Target: Tobe domain protein, from Flavobacteriaceae.

Target sequence: MNRLTGRIKNLVVEGNITLVTLMLKGDLKIKTLVIDTPETAEYLEVNQEVNVLFNETEVVIALESTSGLSLENKISCRVSAIQRGKLLSNIELECPAGTLRALVGTEALADLEIESGQRVQAMIKLNEVMLSPR

Starting binder, a 90-residue minibinder and the first working design: DNKDSIFSFVMELLIKDFEHFVKNMLLQYLLSRGIEVDEEIMEELWDEFENKYVDKLDKLQKEAKSGVPPDDILKEIKELFKEFMKELNQ

The predicted pose of the binder on its target:
């Protein structure tokens, strides 16, 4: 589980759903949907500091030049390490908000010619980001 | 995004990715209430939840496909989470 720290910048409440916009270190924005409201979860308050959580298996790696993808969360990163397995590879990424990990197919990684030291985009779907109180 | 955009997005997930979406909702529910779970514990909790509520979950999935508003479906799922958590605390 990736774990970053963010501060709630904006809340859009619709019924039992809240669209949360978070600001992370380095002016990084992350968005998520939570099935709570400020009335049902007290931590949902602008300027509240929260843990930002997402699974390594839900991180999509794209080349820095990639465009036209509809994933809501896109983080510019540098590849700091690759641990290659037979079928799956662990990728360690650095961004201003900290270290991320991604678990991706080894053949897909090779096909994209991704190497340590390269800049890439880490992408995460809106519904795969979770929040927890400090 | 506006109101219609949020509900349209959630409806797609309820129709096309129901199990994964509800499992993520349960994990989010636990995490947002300060309950730490690792992957093994989460899989055990999900298995217990799904087995206990299989009939209600099947009904909710069918309701999503039939066009029941997503907010009503989410509200009922959240009530199942509340019931489930009461039993775990006993």
């Amino acid at each position: 589980m990736n774990r970053l720290t963010g501060r709630i910048k904006n809340l859009v409440v619709e019924g039992n759903i809240t669209l949360v916009t978070l600001m992370l270190k380095g002016d990084l924005k992350i968005k998520t949907l939570v099935i709570d409201t400020p009335e049902t979860a007290e931590y949902l308050e602008v300027n509240q500091e929260v843990n930002v959580l997402f699974n390594e298996t839900e991180v999509v790696i794209a080349l820095e030049s990639t465009s036209g993808l509809s994933l809501e969360n896109k983080i510019s990163c540098r590849v700091s390490a690759i641990q290659r397995g037979k079928l799956l590879s662990n990728i360690e990424l650095e961004c201003p908000a900290g270290t991320l990990r991604a678990l991706v197919g080894t053949e897909a990684l090779a096909d994209l010619e991704i190497e340590s030291g390269q800049r890439v985009q880490a992408m995460i779907k809106l519904n795969e980001v979770m929040l927890s109180p400090r | 995004d506006n109101k219609d955009s949020i509900f349209s997005f959630v409806m797609e997930l309820l129709i096309k990715d129901f199990e994964h979406f509800v499992k993520n909702m349960l994990l989010q529910y636990l995490l947002s209430r300060g309950i730490e779970v690792d992957e093994e514990i989460m899989e055990e909790l999900w298995d217990e939840f799904e087995n206990k509520y299989v009939d209600k979950l099947d009904k909710l999935q069918k309701e999503a496909k039939s066009g029941v508003p997503p907010d009503d479906i989410l509200k009922e799922i959240k009530e199942l989470f509340k019931e489930f958590m009461k039993e775990l605390n006993q």

Every structure here is a computed model, and each effect on binding is a computed call, based on how a structure prediction model rated the interface; nothing was measured.

## Step 1: Gln28→Leu + Lys78→Tyr

What happens when a polar side chain on helix 2 becomes greasy and a positive one on helix 4 becomes aromatic?

Result: The pair ranks far worse, and the working design stays as it is. Gln28 hydrogen-bonds to the target's backbone at Leu33 and Ile35 and rests against Val34. Lys78 forms a salt bridge with target Asp36 and a hydrogen bond to the backbone of Ile35. Neither replacement is placed reliably by the model. Leu cannot hydrogen-bond through its side chain and Tyr carries no positive charge, which may be why, but the two edits are not separated.

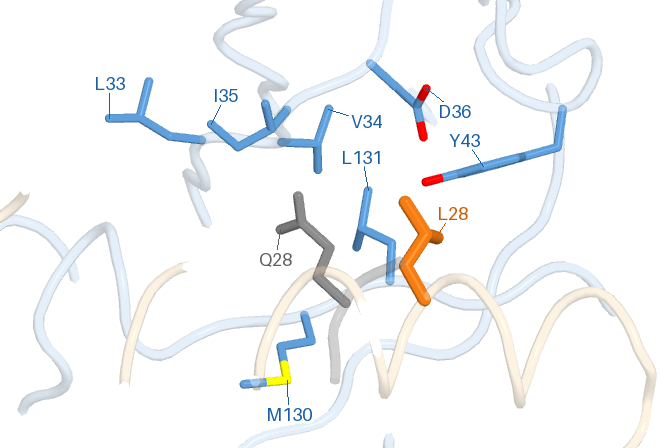
Close-up of Gln28→Leu laid onto the earlier design's pose: old side chain gray, new one orange, and the target's Leu33, Val34, Ile35, Asp36, Tyr43, Met130 and Leu131 blue. These views use one predicted model apiece and draw its polar contacts as dashes; the discussion ignores those that don't recur across predictions.

## Step 2: Phe9→Thr + Arg33→His

Can helix 1 trade an aromatic ring for a small polar side chain while helix 2 trades Arg for His?

Result: Predicted binding is about unchanged, so neither edit is kept. Phe9 lies against the target's Leu33, Leu126 and Asn127; Thr9 only grazes Leu126. Arg33's salt bridge with target Asp36 becomes a hydrogen bond from His33. Nearby, Ile6 leaves target Ile17 for Val12, Glu14 and Leu19. Those new contacts may offset the losses, though the pair cannot show what each edit does.

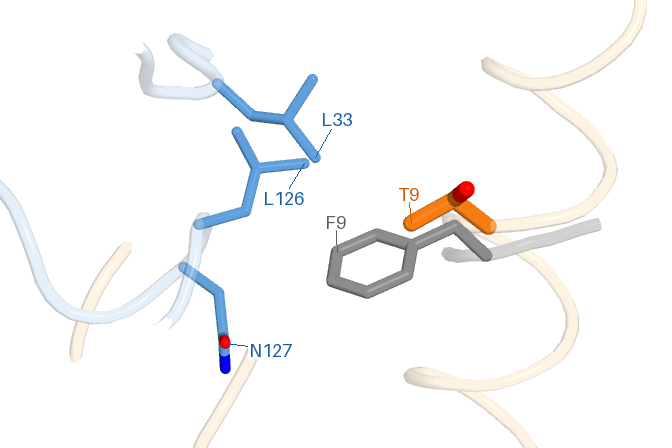
Close-up of Phe9→Thr with the target's Leu33, Leu126 and Asn127.

## Step 3: Gln28→Arg + Lys75→Met

What if position 28 stays polar but becomes longer and charged, while Lys75 on helix 4 becomes greasy?

Result: This is computed to be strongly unfavorable, and both edits are dropped. Arg28 hydrogen-bonds to the target's backbone at Leu33, Asn127 and Val129 and touches Asn127 and Met130, but it gives up Gln28's bond to the backbone of Ile35. Met75 now rests on target Asn16, which Lys75 only grazed. Asn24 also loses its hydrogen bond to target Glu128. Arg's extra size and charge may disturb this site, since more contacts at position 28 do not bring a better rank.

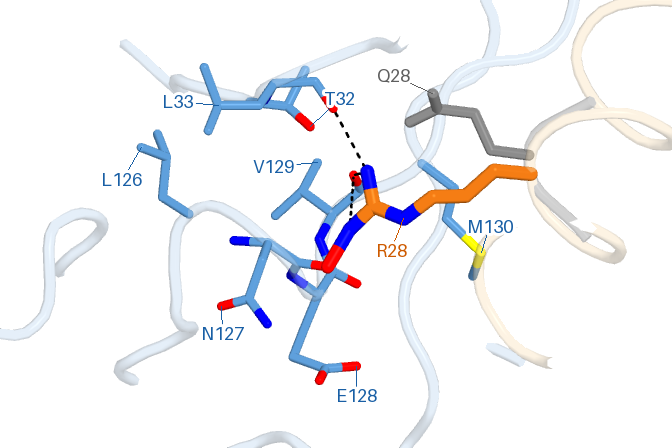
Close-up of Gln28→Arg with the target's Thr32, Leu33, Leu126, Asn127, Glu128, Val129 and Met130.

## Step 4: Phe9→Ala

How much does the ring at position 9 matter when it is cut back to a single methyl group, with nothing else changed?

Result: The variant ranks about level with the working design, which is retained. Ala9 has no lasting contact with the target, so Phe9's contacts with Leu33, Leu126 and Asn127 are gone. Meanwhile Asn24 gains a hydrogen bond to the target's backbone at Asn127, and Gln28 gains one to target Tyr43. These polar gains may make up for the lost greasy surface.

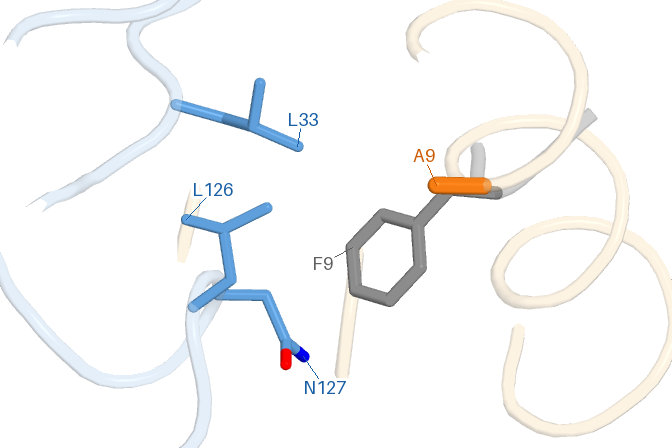
Close-up of Phe9→Ala with the target's Leu33, Leu126 and Asn127.

## Step 5: Phe7→His + Gln28→Phe

Could a polar ring suit position 7 on helix 1, and a greasy ring suit position 28?

Result: Predicted binding is far weaker, and the working design stands. His7 stays on target Glu14 and hydrogen-bonds to its backbone, but loses Phe7's contact with Ile17. Phe28 lies against the target's Val34, Met130 and Leu131, yet Gln28's hydrogen bonds to the backbone of Leu33 and Ile35 disappear. Greasy contact probably does not replace those polar links, although His7 may share the blame.

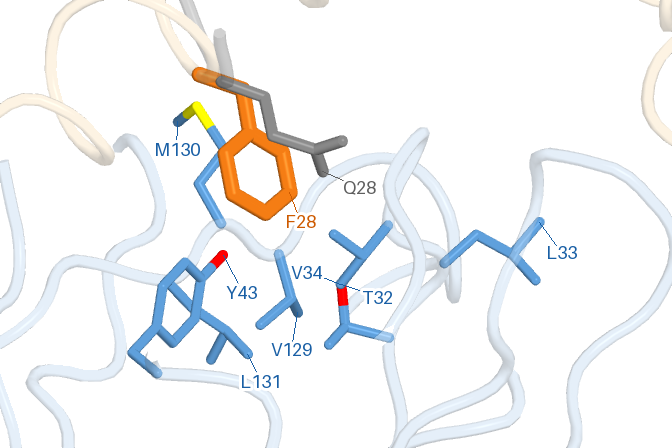
Close-up of Gln28→Phe with the target's Thr32, Leu33, Val34, Tyr43, Val129, Met130 and Leu131.

## Step 6: Phe9→Gly + Leu31→Asn

What follows from removing the side chain at position 9 and making Leu31, on helix 2, polar?

Result: The double edit ranks worse and is not kept. Gly9 has no steady contact with the target. Leu31 rests against target Leu53 and Met130; Asn31 instead hydrogen-bonds to the backbone of Leu131. A polar side chain is a poorer match for greasy Leu53 and Met130, which may explain part of the loss, but Gly9 could contribute as well.

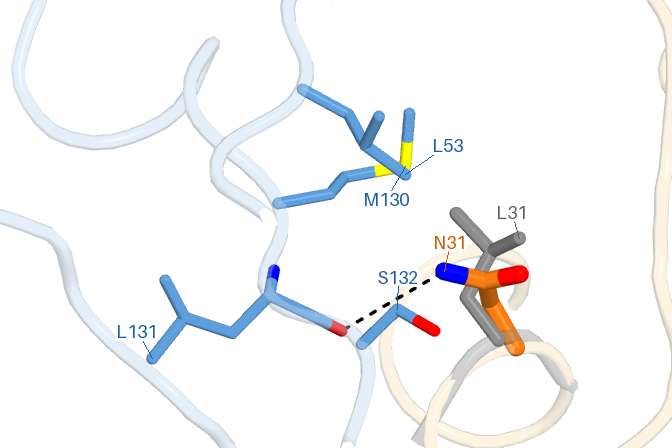
Close-up of Leu31→Asn with the target's Leu53, Met130, Leu131 and Ser132.

## Step 7: Leu31→Ile + Arg33→Lys

Do two conservative edits on helix 2, one greasy for greasy and one positive for positive, make a difference?

Result: Yes, predicted binding is weaker, and the working design is unchanged. Ile31 touches target Ser132 rather than Leu53 and Met130. Lys33 preserves the salt bridge with target Asp36, while Lys78 loses its hydrogen bond to the backbone of Ile35. The different shape of Ile may be what moves it off the greasy patch, but the edits came together.

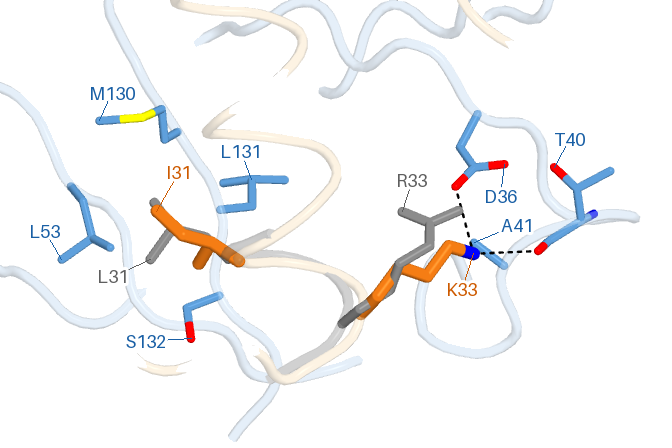
Close-up of Leu31→Ile + Arg33→Lys with the target's Asp36, Thr40, Ala41, Leu53, Met130, Leu131 and Ser132.

## Step 8: Phe9→Tyr

What does adding a hydroxyl group to the ring at position 9 do?

Result: The edit ranks better, so Phe9→Tyr is carried forward into a new working design. Tyr9 keeps the contacts with target Leu33 and Leu126 and adds a hydrogen bond to Asn127. Asn24 also gains a bond to the backbone of Asn127, and Gln28 one to Tyr43. Tyr likely suits this mixed spot because it is both aromatic and polar.

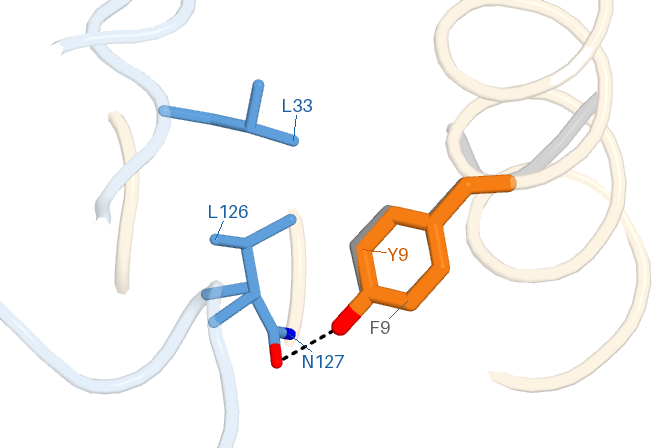
Close-up of Phe9→Tyr with the target's Leu33, Leu126 and Asn127.

## Step 9: Ser32→Lys

Is there room for a long, positive side chain at position 32 on helix 2?

Result: The edit is computed to be highly unfavorable and is rejected. Ser32 sits against target Tyr43. The model gives Lys32 no dependable position, so its contacts cannot be read. A long charged chain is probably hard to accommodate where a small one fits.

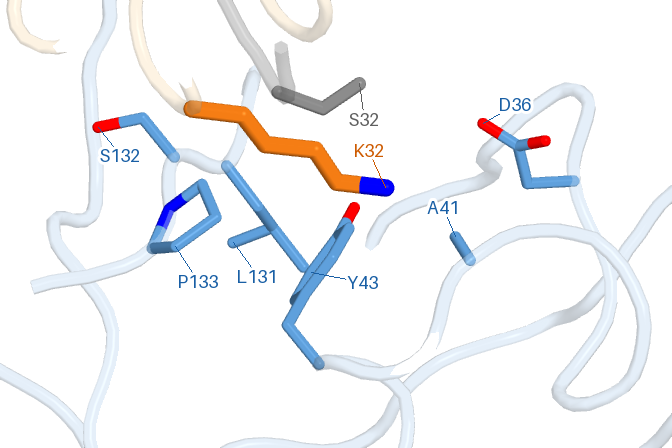
Close-up of Ser32→Lys laid onto the earlier design's pose, with the target's Asp36, Ala41, Tyr43, Leu131, Ser132 and Pro133.

## Step 10: Lys75→Asn

Would a shorter, uncharged polar side chain serve better at position 75?

Result: It ranks worse, and Lys75 remains. Asn75 hydrogen-bonds to target Asn16, which Lys75 merely skims. Elsewhere, Gln28 loses its bond to target Tyr43, and Lys78 loses its bond to Thr40 and its contact with Asp36. The one new bond apparently does not pay for these losses.

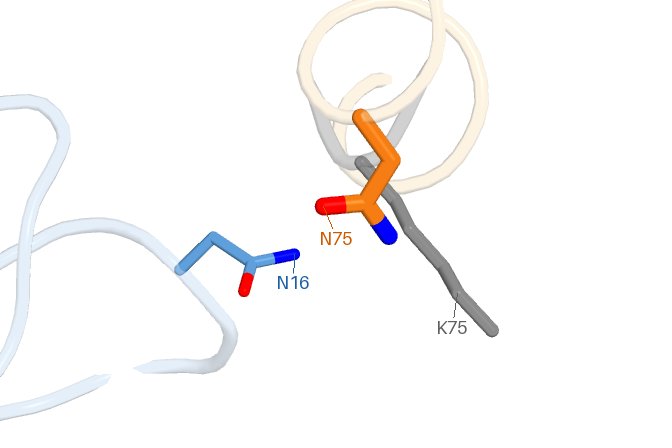
Close-up of Lys75→Asn with the target's Asn16.

## Step 11: Leu26→Phe + Glu83→Gln

Can edits on helices 2 and 4 that lie away from the target still matter?

Result: They can: the pair is predicted to bind more weakly and is set aside. Neither position steadily touches the target before or after. Even so, Gln28 loses its hydrogen bond to target Tyr43, and Lys78 its contact with Asp36. The bulkier Phe26 may shift the binder itself, but the contacts do not settle the cause.

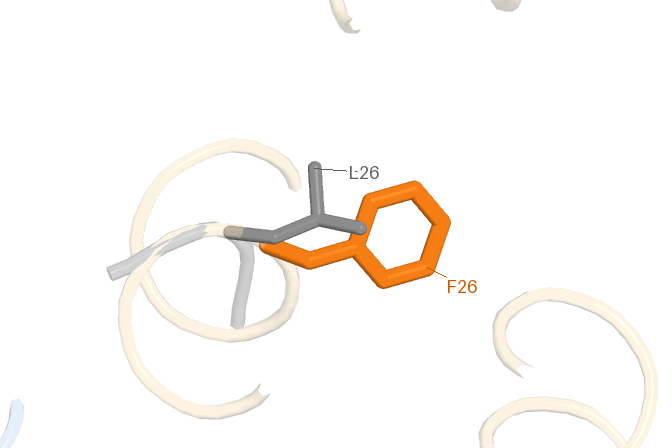
Close-up of Leu26→Phe, with no target residue near enough to be drawn.

## Step 12: Asn24→Met + Met25→Gln

What if neighboring positions on helix 2 exchange their characters, polar to greasy and greasy to polar?

Result: The rank hardly moves, and the working design is kept. Asn24 hydrogen-bonds to target Glu128 and to the backbone of Asn127; Met24 touches Glu128 and Met130 without either bond. Gln25 stays on target Ile35, as Met25 did, and adds hydrogen bonds to the backbone of Leu33 and Ile35. Polar gains at 25 may balance polar losses at 24.

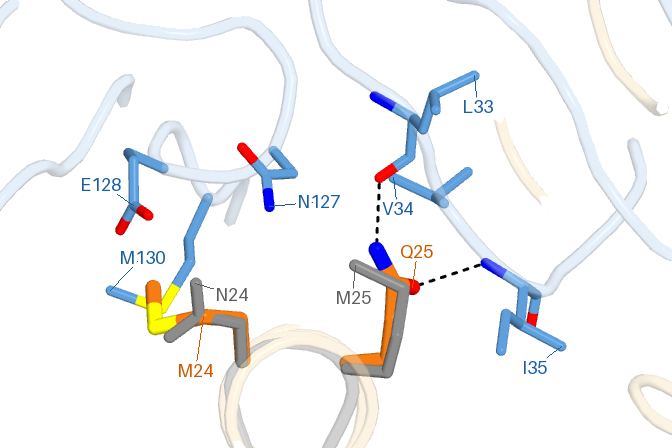
Close-up of Asn24→Met + Met25→Gln with the target's Leu33, Val34, Ile35, Asn127, Glu128 and Met130.

## Step 13: Ile6→Leu + Leu13→Ile

Are Leu and Ile interchangeable on helix 1?

Result: Not in this pair, which ranks far worse and is discarded. Ile6 touches target Val12 and Leu19, whereas Leu6 reaches Glu14, Ile17 and Leu33. Ile13 remains on Asn127, as Leu13 was. Gln28 loses its bond to the backbone of Leu131. Side-chain shape may matter here, but the contacts do not fully explain so large a drop.

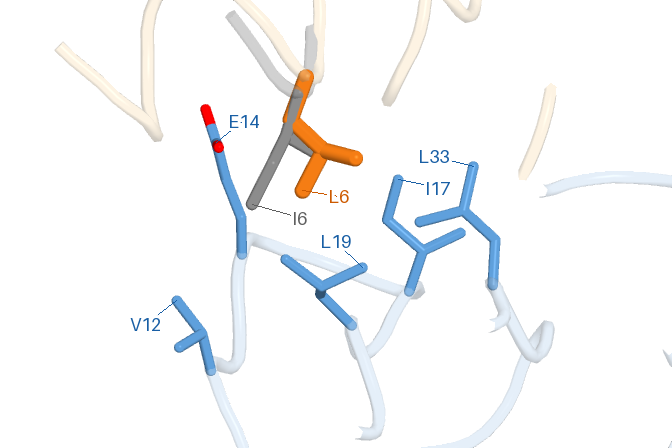
Close-up of Ile6→Leu with the target's Val12, Glu14, Ile17, Leu19 and Leu33.

## Step 14: Phe7→Tyr

Does a hydroxyl group help the ring at position 7?

Result: Predicted binding is weaker, so Phe7 stays. Tyr7 keeps Phe7's contact with target Glu14 and adds Ile17. However, Gln28 loses its hydrogen bonds to Tyr43 and the backbone of Leu131, along with its contact with Met130. Those distant losses fit the lower rank, though how the added polar group causes them is unclear.

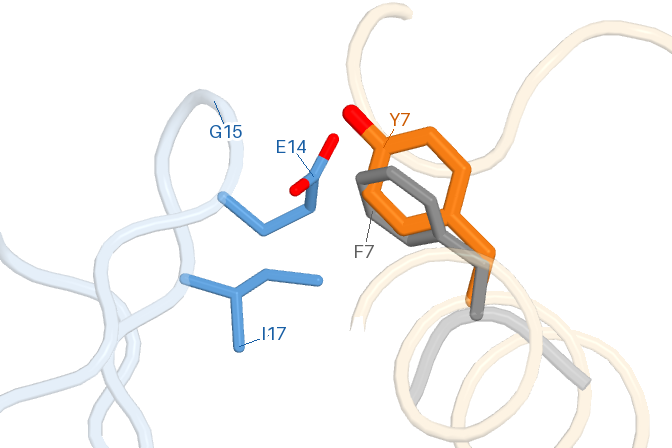
Close-up of Phe7→Tyr with the target's Glu14, Gly15 and Ile17.

## Step 15: Gln28→Ile

What does a greasy side chain do at position 28 when it is the only edit?

Result: The variant ranks far worse, and Gln28 is retained. Gln28 touches target Val34 and Met130 and hydrogen-bonds to Tyr43 and the backbone of Leu131. Ile28 has no reliable modelled position. Its side chain cannot form hydrogen bonds, a likely reason for the loss.

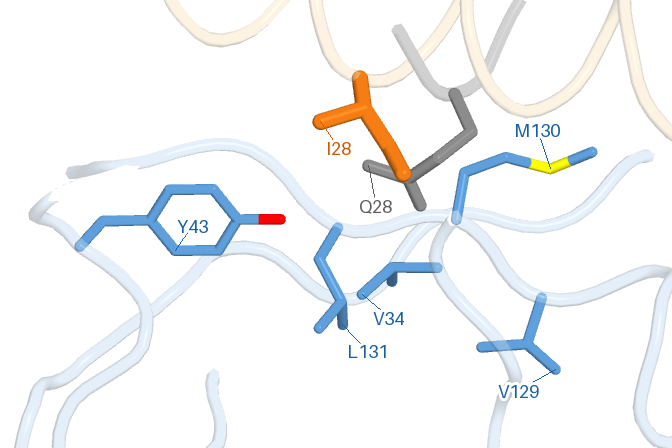
Close-up of Gln28→Ile laid onto the earlier design's pose, with the target's Val34, Tyr43, Val129, Met130 and Leu131.

## Step 16: Leu74→Met

Can a longer, more flexible greasy side chain stand in for Leu74 on helix 4?

Result: The swap is computed to be very unfavorable and goes no further. Met74 touches the same target residues as Leu74, Ile17 and Ile35. Gln28, however, exchanges its bonds to Tyr43 and the backbone of Leu131 for one to the backbone of Ile35. Met's different shape may shift the helices, but the direct contacts alone do not explain the result.

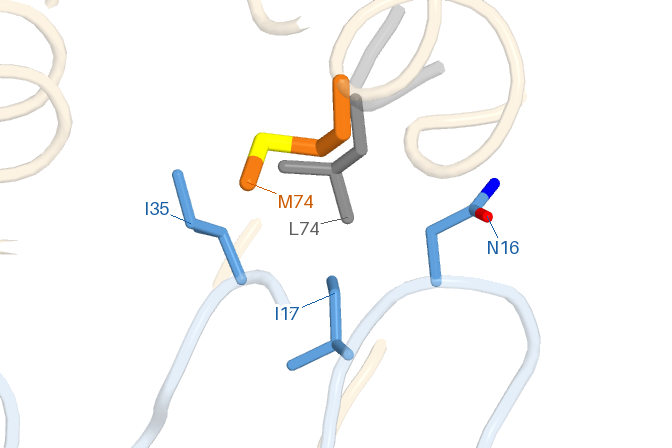
Close-up of Leu74→Met with the target's Asn16, Ile17 and Ile35.

## Step 17: Met25→Gln + Ser32→Gly

What happens when position 25 becomes polar and position 32 loses its side chain?

Result: The pair ranks better, and both edits join Phe9→Tyr in the working design. Gln25 rests on target Val34 and Ile35 and hydrogen-bonds to the backbone of Leu33 and Ile35, where Met25 only touched Ile35. Gly32 makes just light contact with Tyr43, Leu131 and Pro133. Gln25's added polar links are a plausible source of the gain, but Gly32's share is unknown.

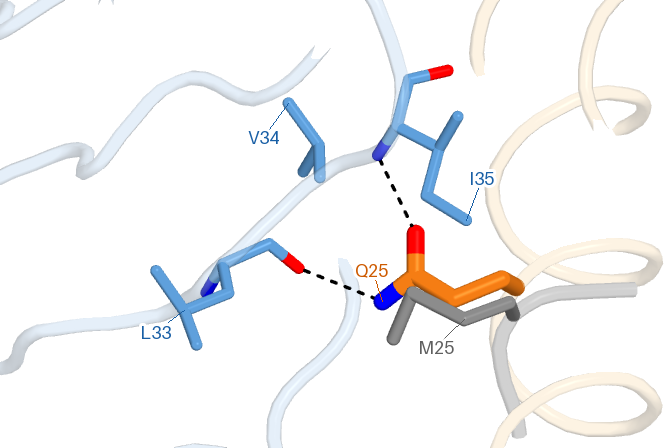
Close-up of Met25→Gln with the target's Leu33, Val34 and Ile35.

## Which design ranks best overall?

The design from step 17 does, carrying Phe9→Tyr + Met25→Gln + Ser32→Gly. It ranks far better than the start.

Final binder: DNKDSIFSYVMELLIKDFEHFVKNQLLQYLLGRGIEVDEEIMEELWDEFENKYVDKLDKLQKEAKSGVPPDDILKEIKELFKEFMKELNQ

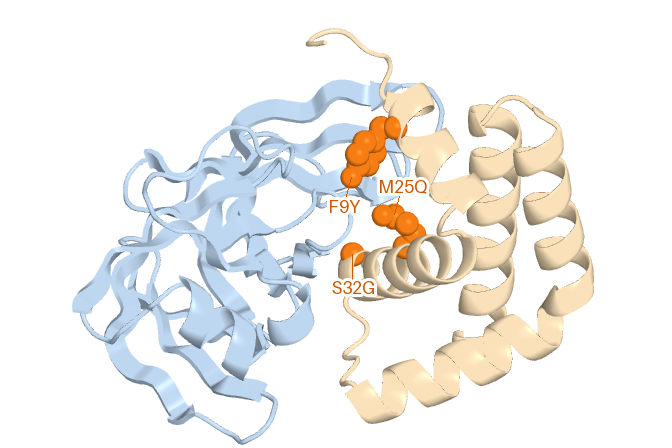
The whole final complex, target pale blue and binder pale orange, with the side chains that differ from the start as orange spheres.

## What does this target want from a binder?

The predictions favor a helix 2 that offers polar side chains to the target's exposed backbone. Gln28 is the clearest case: Leu, Arg, Phe and Ile all rank far worse there, and Ile does so alone. Gln25 looks useful, but it was level in one pair and better in another. Asn24 and His20 supply hydrogen bonds to target Glu128.

Greasy side chains belong against the target's greasy surfaces: Ile6, Phe7 and Leu74 near Ile17 and its neighbors, and Leu31 near Leu53 and Met130. Close substitutes do poorly, clearly so for Tyr7 and Met74, less certainly for positions 6 and 31, which were changed only in pairs. Position 9 tolerates Ala but favors Tyr.

Positive charge at 33 and 78 suits target Asp36, although His33 was level in a pair. Asp71 hydrogen-bonds to Asn16 and was never varied. Lys75 is favored over Asn.

The predictions advise against greasy or oversized replacements at 28 and a long charged chain at 32. They also suggest checking edits away from the interface, since these may disturb contacts elsewhere.